The target was a PadR-like family transcriptional regulator from Halorientalis.

Target sequence: MSQSESPTHDDVSATDLSTFEKEVLFAITEIEAAGDEPYGLAIKSRLEDQLKMDVNHGRLYPNLDELVERGLIEKSELDKRTNEYSLTGAGKQLITEYAQRLEALAEKL

Starting nanobody, numbered sequentially along the chain: EVQLLESGGGEVQPGGSLRLSCAASGFTLSDDSMSWYRQAPGKQREWVSVIDSDGGTDYAESVKGRFTISRDNAKNTLYLQMSSLRAEDTAVYYCARSEYSDGQFSIKSWGQGTLVTVKP

A model of the two together, with the target as the first chain:
Amino acid sequence: MSQSESPTHDDVSATDLSTFEKEVLFAITEIEAAGDEPYGLAIKSRLEDQLKMDVNHGRLYPNLDELVERGLIEKSELDKRTNEYSLTGAGKQLITEYAQRLEALAEKL
Amino acid sequence: EVQLLESGGGEVQPGGSLRLSCAASGFTLSDDSMSWYRQAPGKQREWVSVIDSDGGTDYAESVKGRFTISRDNAKNTLYLQMSSLRAEDTAVYYCARSEYSDGQFSIKSWGQGTLVTVKP
């Protein structure tokens, strides 16, 4: 009996995410791609640009913690005042699969 | 010295309504970001709603359209109006006082909780 046979999942996690949670992952992706550190204020600022609206601290931080609980991002201490929220392997896989599906669809245009 | 006291929980039928209250003492409620959280049996505590010092509100998508957070500054009391209740809303509900400072978000105070049971 294999216990690491398949890490499992199809893309059920993506369909379980709220629109806001997906936008959070997109924002973190953009920050990391730019070579920057995805700390809370950077994520908030990026989200506000993406959504064209103010983002409440009291919504953002609980949602970041829930994404950590789902294993899609990892919280670490950037310094004693600031936490960083990085994509995990699962988070990257989810984003990649979603993007690949959209790219395949767009190729048919 | 800071206290948050929830009340208004109880048993309700599906589709029913309840209004939760959280009486605050030892601080001015409108100076802070105030939230509701809930914890269902066997699950981790989850965020439900927030009202910030400016009066801005937001909600978890699972409750949006059914729950309304509000406050009465004269009574120093936070409210959660819950309607169209479902079995999955069964939980202990906590009010929380939060702080965002120096790039950190933290809960400064928790209430003791009030139980909401939605009977099948």

All structures and effects described here were computed, not measured in the laboratory.

The first variant combined p.Asp102Tyr and p.Phe105Met in the nanobody's CDR3 loop, and the modelled interface deteriorated. In the starting design, which remained the reference, Asp102 lay against the target's Arg81, and Phe105 against its Tyr61 and Pro62. The variant could not be placed reliably on the target, and neither substitution could be singled out as the cause.

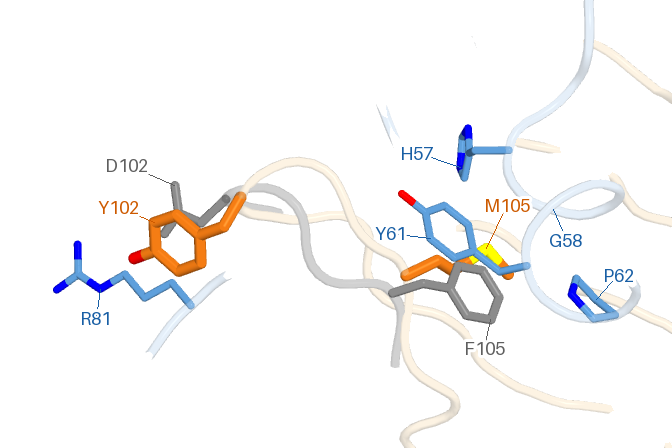
Substitutions p.Asp102Tyr and p.Phe105Met near target Tyr61, Pro62 and Arg81, with old side chains in gray, new ones in orange and target residues in blue. Throughout, dashed lines are the polar contacts of just the one model drawn; the text counts only contacts that most of the models share.

Pairing p.Tyr59Glu in CDR2 with p.Gln104Gly in CDR3 was predicted to destabilize the complex. The binder's Tyr59 had only grazed the target's Arg59, whereas Gln104 had rested on target Arg81 and hydrogen-bonded to its backbone and to Asn83. Losing the glutamine side chain was a plausible cost, but the variant's binding position was too uncertain to check this.

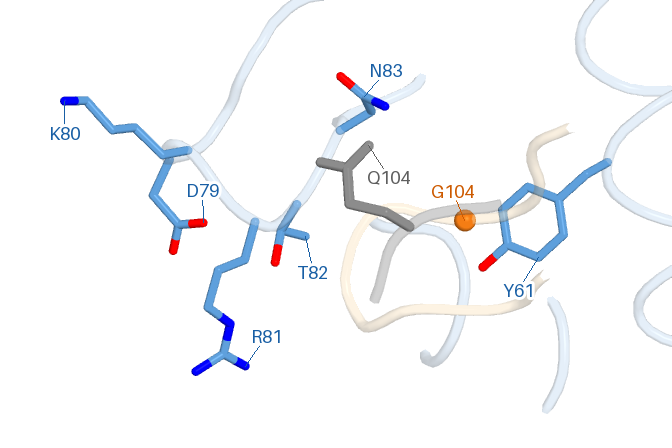
The p.Gln104Gly site, overlaid on the reference pose beside target Arg81, Thr82 and Asn83.

With p.Gln104Asp alone, the modelled interface also deteriorated. No dependable pose emerged, but aspartate is shorter than glutamine and its side chain cannot donate hydrogen bonds, so it may have been unable to maintain the links to target Arg81 and Asn83.

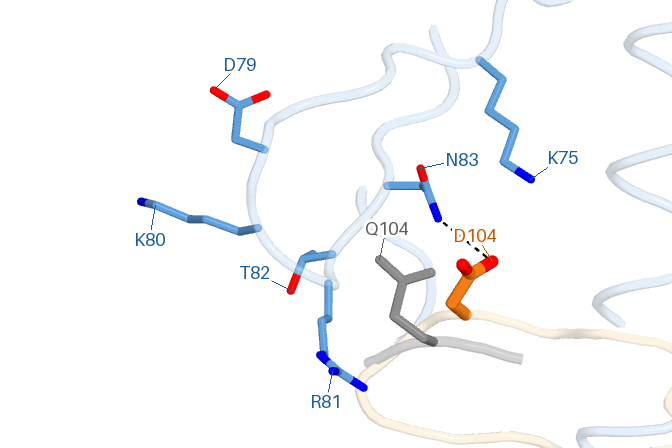
Substitution p.Gln104Asp near target Asp79, Lys80, Arg81 and Asn83.

In CDR1, p.Ser33Asp was predicted to stabilize the complex. Serine had made no consistent contact, while aspartate formed a hydrogen bond to the target's His57. A carboxylate reaches further than a serine hydroxyl and is a good acceptor for histidine, which probably outweighed the loss of packing between binder Asp102 and target Arg81. This variant became the reference.

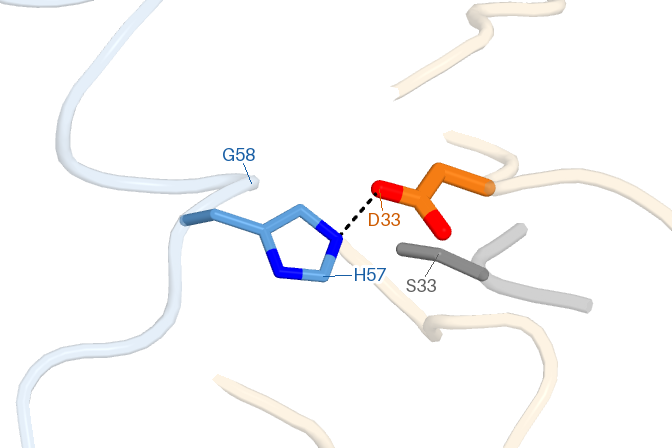
Substitution p.Ser33Asp beside target His57 and Gly58.

Next came p.Tyr100Leu with p.Gln104Ile, both in CDR3, and the modelled interface improved. Leucine sat against target His57 and Tyr61, as tyrosine had. Isoleucine kept glutamine's packing on target Arg81 and extended it to Thr82, while binder Asp102 regained its contact with Arg81. A branched hydrocarbon may suit the nonpolar parts of arginine and threonine, although the gain belonged to the pair. Both substitutions were carried forward.

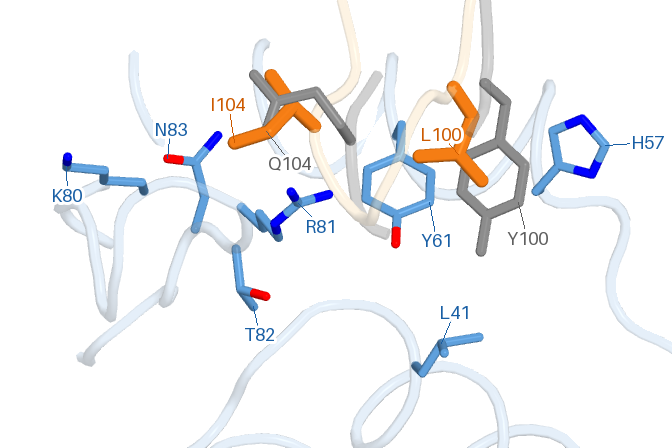
Substitutions p.Tyr100Leu and p.Gln104Ile with target His57, Tyr61, Arg81 and Thr82.

The CDR3 substitution p.Phe105Asp was predicted to destabilize the complex severely. Phenylalanine had covered Tyr61 and Pro62 on a target helix, and the aspartate variant had no convincing placement. A small, charged side chain was presumably a poor partner for those largely nonpolar rings.

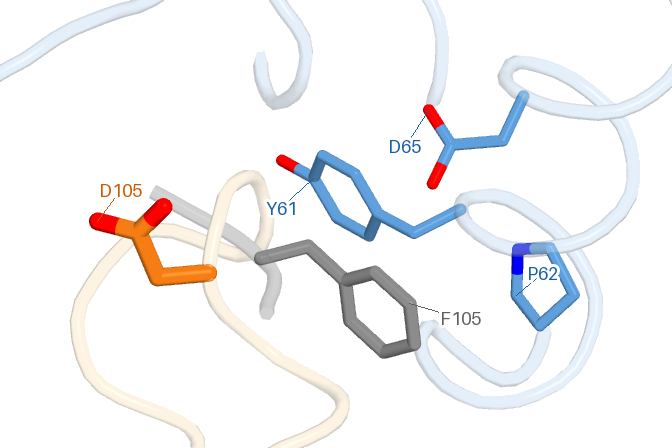
Substitution p.Phe105Asp, overlaid on the reference pose near target Tyr61, Pro62 and Asp65.

The modelled interface deteriorated with p.Gly103Val, in the same loop. Glycine had skimmed the target's Tyr61, Arg81, Thr82 and Asn83. Valine packed against Thr82, but the binder's neighboring Ile104 lost its own contact there, suggesting that the new side chain displaced an existing interaction.

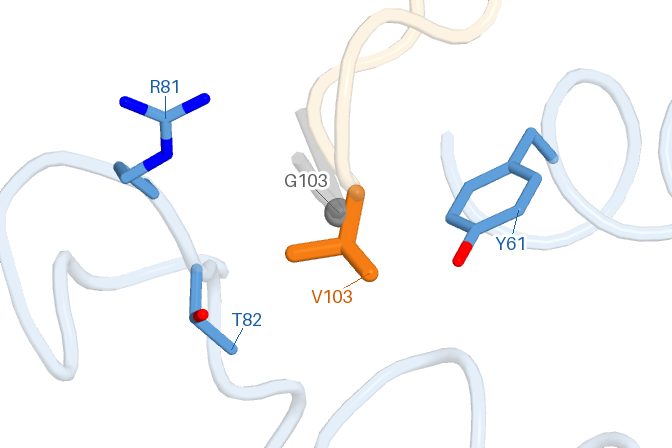
Substitution p.Gly103Val among target Tyr61, Arg81 and Thr82.

When p.Val50Ser in CDR2 was combined with p.Gly103Thr, the modelled interface deteriorated sharply. Val50 had lain against the target's Gly58, where the lack of a side chain lets a nonpolar group approach the helix closely. Serine offers less surface for such packing, and threonine branches near the backbone as valine does. Either could have hurt, and there was no reliable pose to tell them apart.

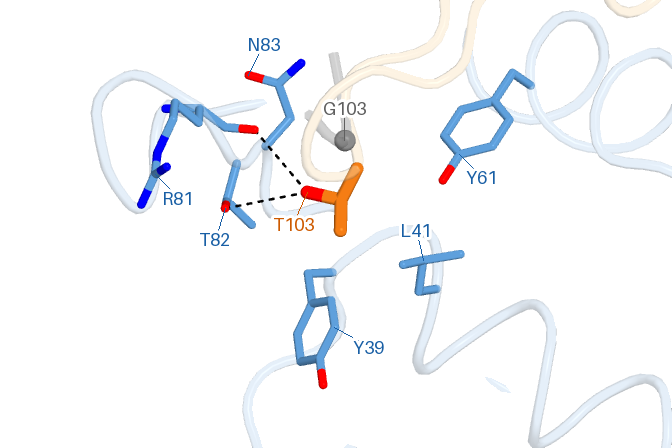
The p.Gly103Thr site with target Leu41, Tyr61, Arg81 and Thr82.

A variant carrying p.Asp102Asn and p.Gly103Val was predicted to destabilize the complex. In the reference, Asp102 packed against target Arg81 and formed a salt bridge with it, whereas neutral asparagine hardly reached it. Valine again met target Thr82. Since p.Gly103Val had been unfavorable alone, the cost of losing the charge remained unclear.

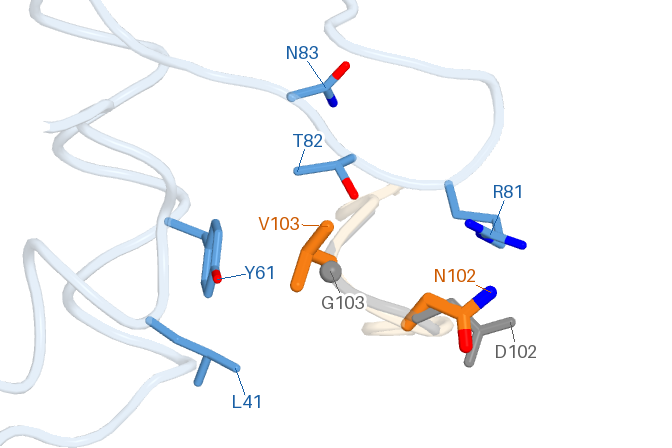
Substitutions p.Asp102Asn and p.Gly103Val near target Tyr61, Arg81 and Thr82.

With p.Ile104Ser, the modelled interface deteriorated. Serine made a backbone-to-backbone hydrogen bond with target Arg81 but gave up isoleucine's packing on Arg81 and Thr82. This single substitution suggested that the nonpolar contact was worth more than the bond that replaced it.

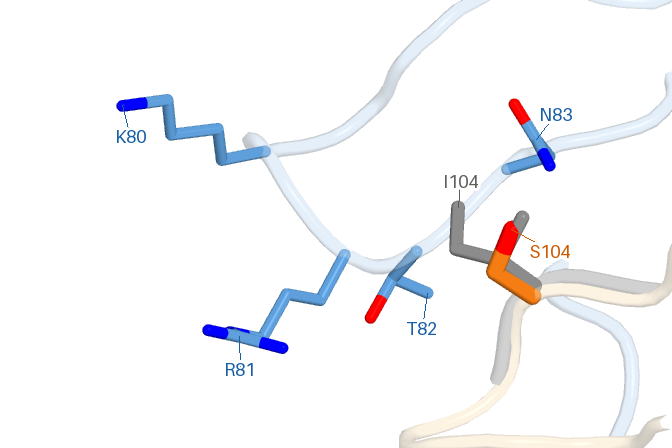
Substitution p.Ile104Ser alongside target Lys80, Arg81, Thr82 and Asn83.

Together, p.Asp58Gln in CDR2 and p.Ile104Glu were predicted to destabilize the complex greatly. Glutamine lay against target Asn56 and Arg59 but lacked aspartate's salt bridge to Arg59. Glutamate merely brushed target Arg81 and Asn83, without isoleucine's packing.

Contacts shifted elsewhere too. The binder's Asp33 and Trp47 lost hydrogen bonds to target His57 and Glu66, respectively. Binder Val50 gained contact with target Asn56, and Phe105 with His57 and Gly58, while binder Lys64 no longer sat near the like-charged Arg59. These apparent gains evidently did not compensate.

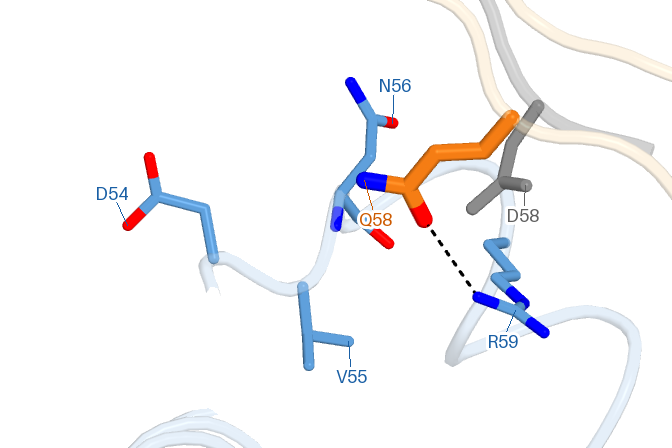
The p.Asp58Gln site beside target Asn56 and Arg59.

With p.Gly103Glu, the modelled interface improved greatly. Where glycine had made only glancing contact, glutamate packed against target Leu41 and Thr82 and hydrogen-bonded to Tyr61 and the backbone of Leu41. Its own backbone also bonded to that of target Arg81. Unlike valine or threonine, glutamate is slender near the main chain, which probably let it reach distant polar partners without dislodging binder Ile104. This variant became the reference.

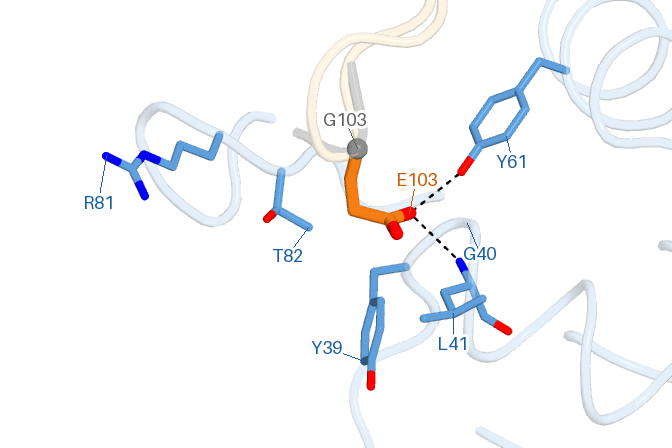
Substitution p.Gly103Glu among target Leu41, Tyr61, Arg81 and Thr82.

In CDR2, p.Gly56Arg left the modelled interface essentially unchanged. Arginine, like glycine, only grazed the target's Asn56, so this position seemed to lie at the edge of the site. The reference kept its glycine.

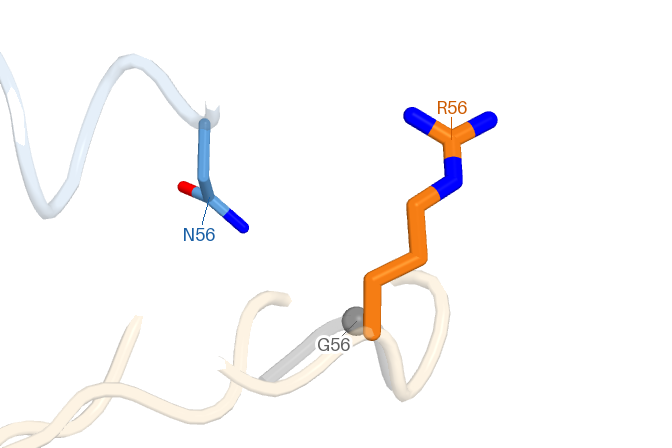
Substitution p.Gly56Arg next to target Asn56.

The predicted stability of the complex held about steady with p.Phe105Tyr. Tyrosine preserved the contacts with target Tyr61 and Pro62 and added His57 and Gly58, but the salt bridge from binder Asp102 to target Arg81 disappeared. The gain and loss may have cancelled out, and phenylalanine was retained.

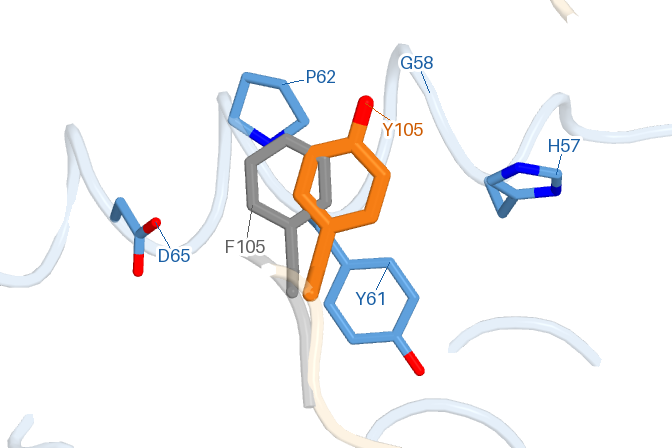
Substitution p.Phe105Tyr with target His57, Gly58, Tyr61 and Pro62.

Back in CDR1, p.Asp33Thr was predicted to destabilize the complex. Aspartate both packed against and hydrogen-bonded to target His57 in the reference. Threonine kept only the bond, although binder Phe105 now touched that histidine. As with serine earlier, a short hydroxyl side chain seemed a poorer match than a carboxylate.

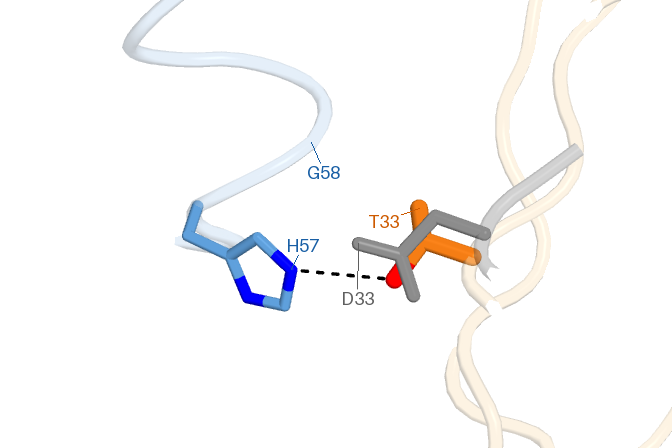
Substitution p.Asp33Thr beside target His57 and Gly58.

Combining p.Val50Thr with p.Ile104Tyr made the modelled interface deteriorate steeply. Threonine put a hydroxyl where valine had met target Gly58, and tyrosine put a large ring where isoleucine had fitted against target Arg81 and Thr82. Added polarity or bulk may have been responsible, but the variant gave no trustworthy pose from which to judge.

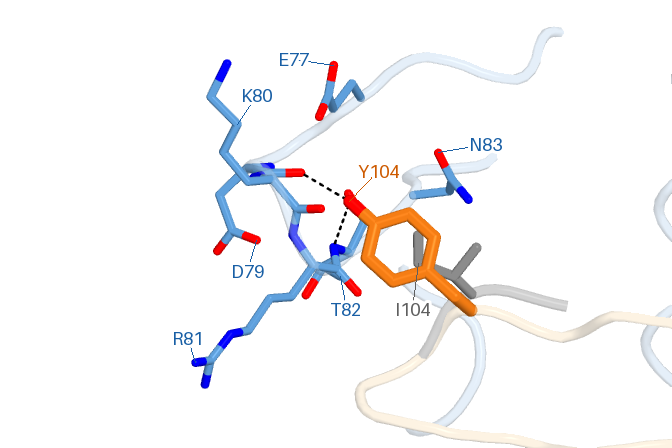
The p.Ile104Tyr site near target Lys80, Arg81, Thr82 and Asn83.

The best design overall carried p.Ser33Asp, p.Tyr100Leu, p.Gly103Glu and p.Gln104Ile. Its modelled interface was greatly improved over the start, and was predicted with moderate confidence.

Final nanobody: EVQLLESGGGEVQPGGSLRLSCAASGFTLSDDDMSWYRQAPGKQREWVSVIDSDGGTDYAESVKGRFTISRDNAKNTLYLQMSSLRAEDTAVYYCARSELSDEIFSIKSWGQGTLVTVKP

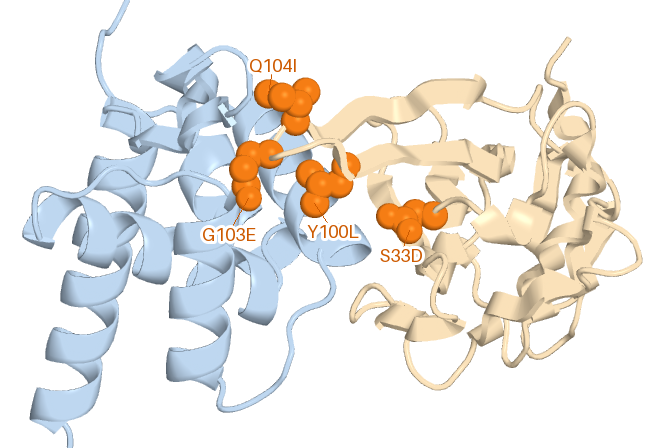
The whole final complex, with the target in pale blue, the binder in pale orange and side chains that differ from the start as orange spheres.

Against this target, the predictions favored a CDR3 that mixed polar reach with nonpolar packing. That meant glutamate at binder position 103 to reach target Leu41 and Tyr61, isoleucine at 104 against Arg81 and Thr82, and an aromatic ring at 105 over Tyr61 and Pro62. The binder's Leu100 lay on target His57 and Tyr61, and its Asp102 paired with Arg81, though neither position was varied alone.

Outside that loop, the predictions favored aspartate at 33, facing target His57. The best design also kept nonpolar Val50 on target Gly58 and acidic Asp58 beside Arg59, choices tested only in paired substitutions. The binder's Gln44, Trp47, Asp52 and Glu61 supplied further contacts but were never varied.

The models argued against aspartate at 104 or 105, serine at 104, valine at 103 and short hydroxyl side chains at 33. More broadly, they favored side chains that reached new partners on the target while leaving the packing at 104 and 105 intact.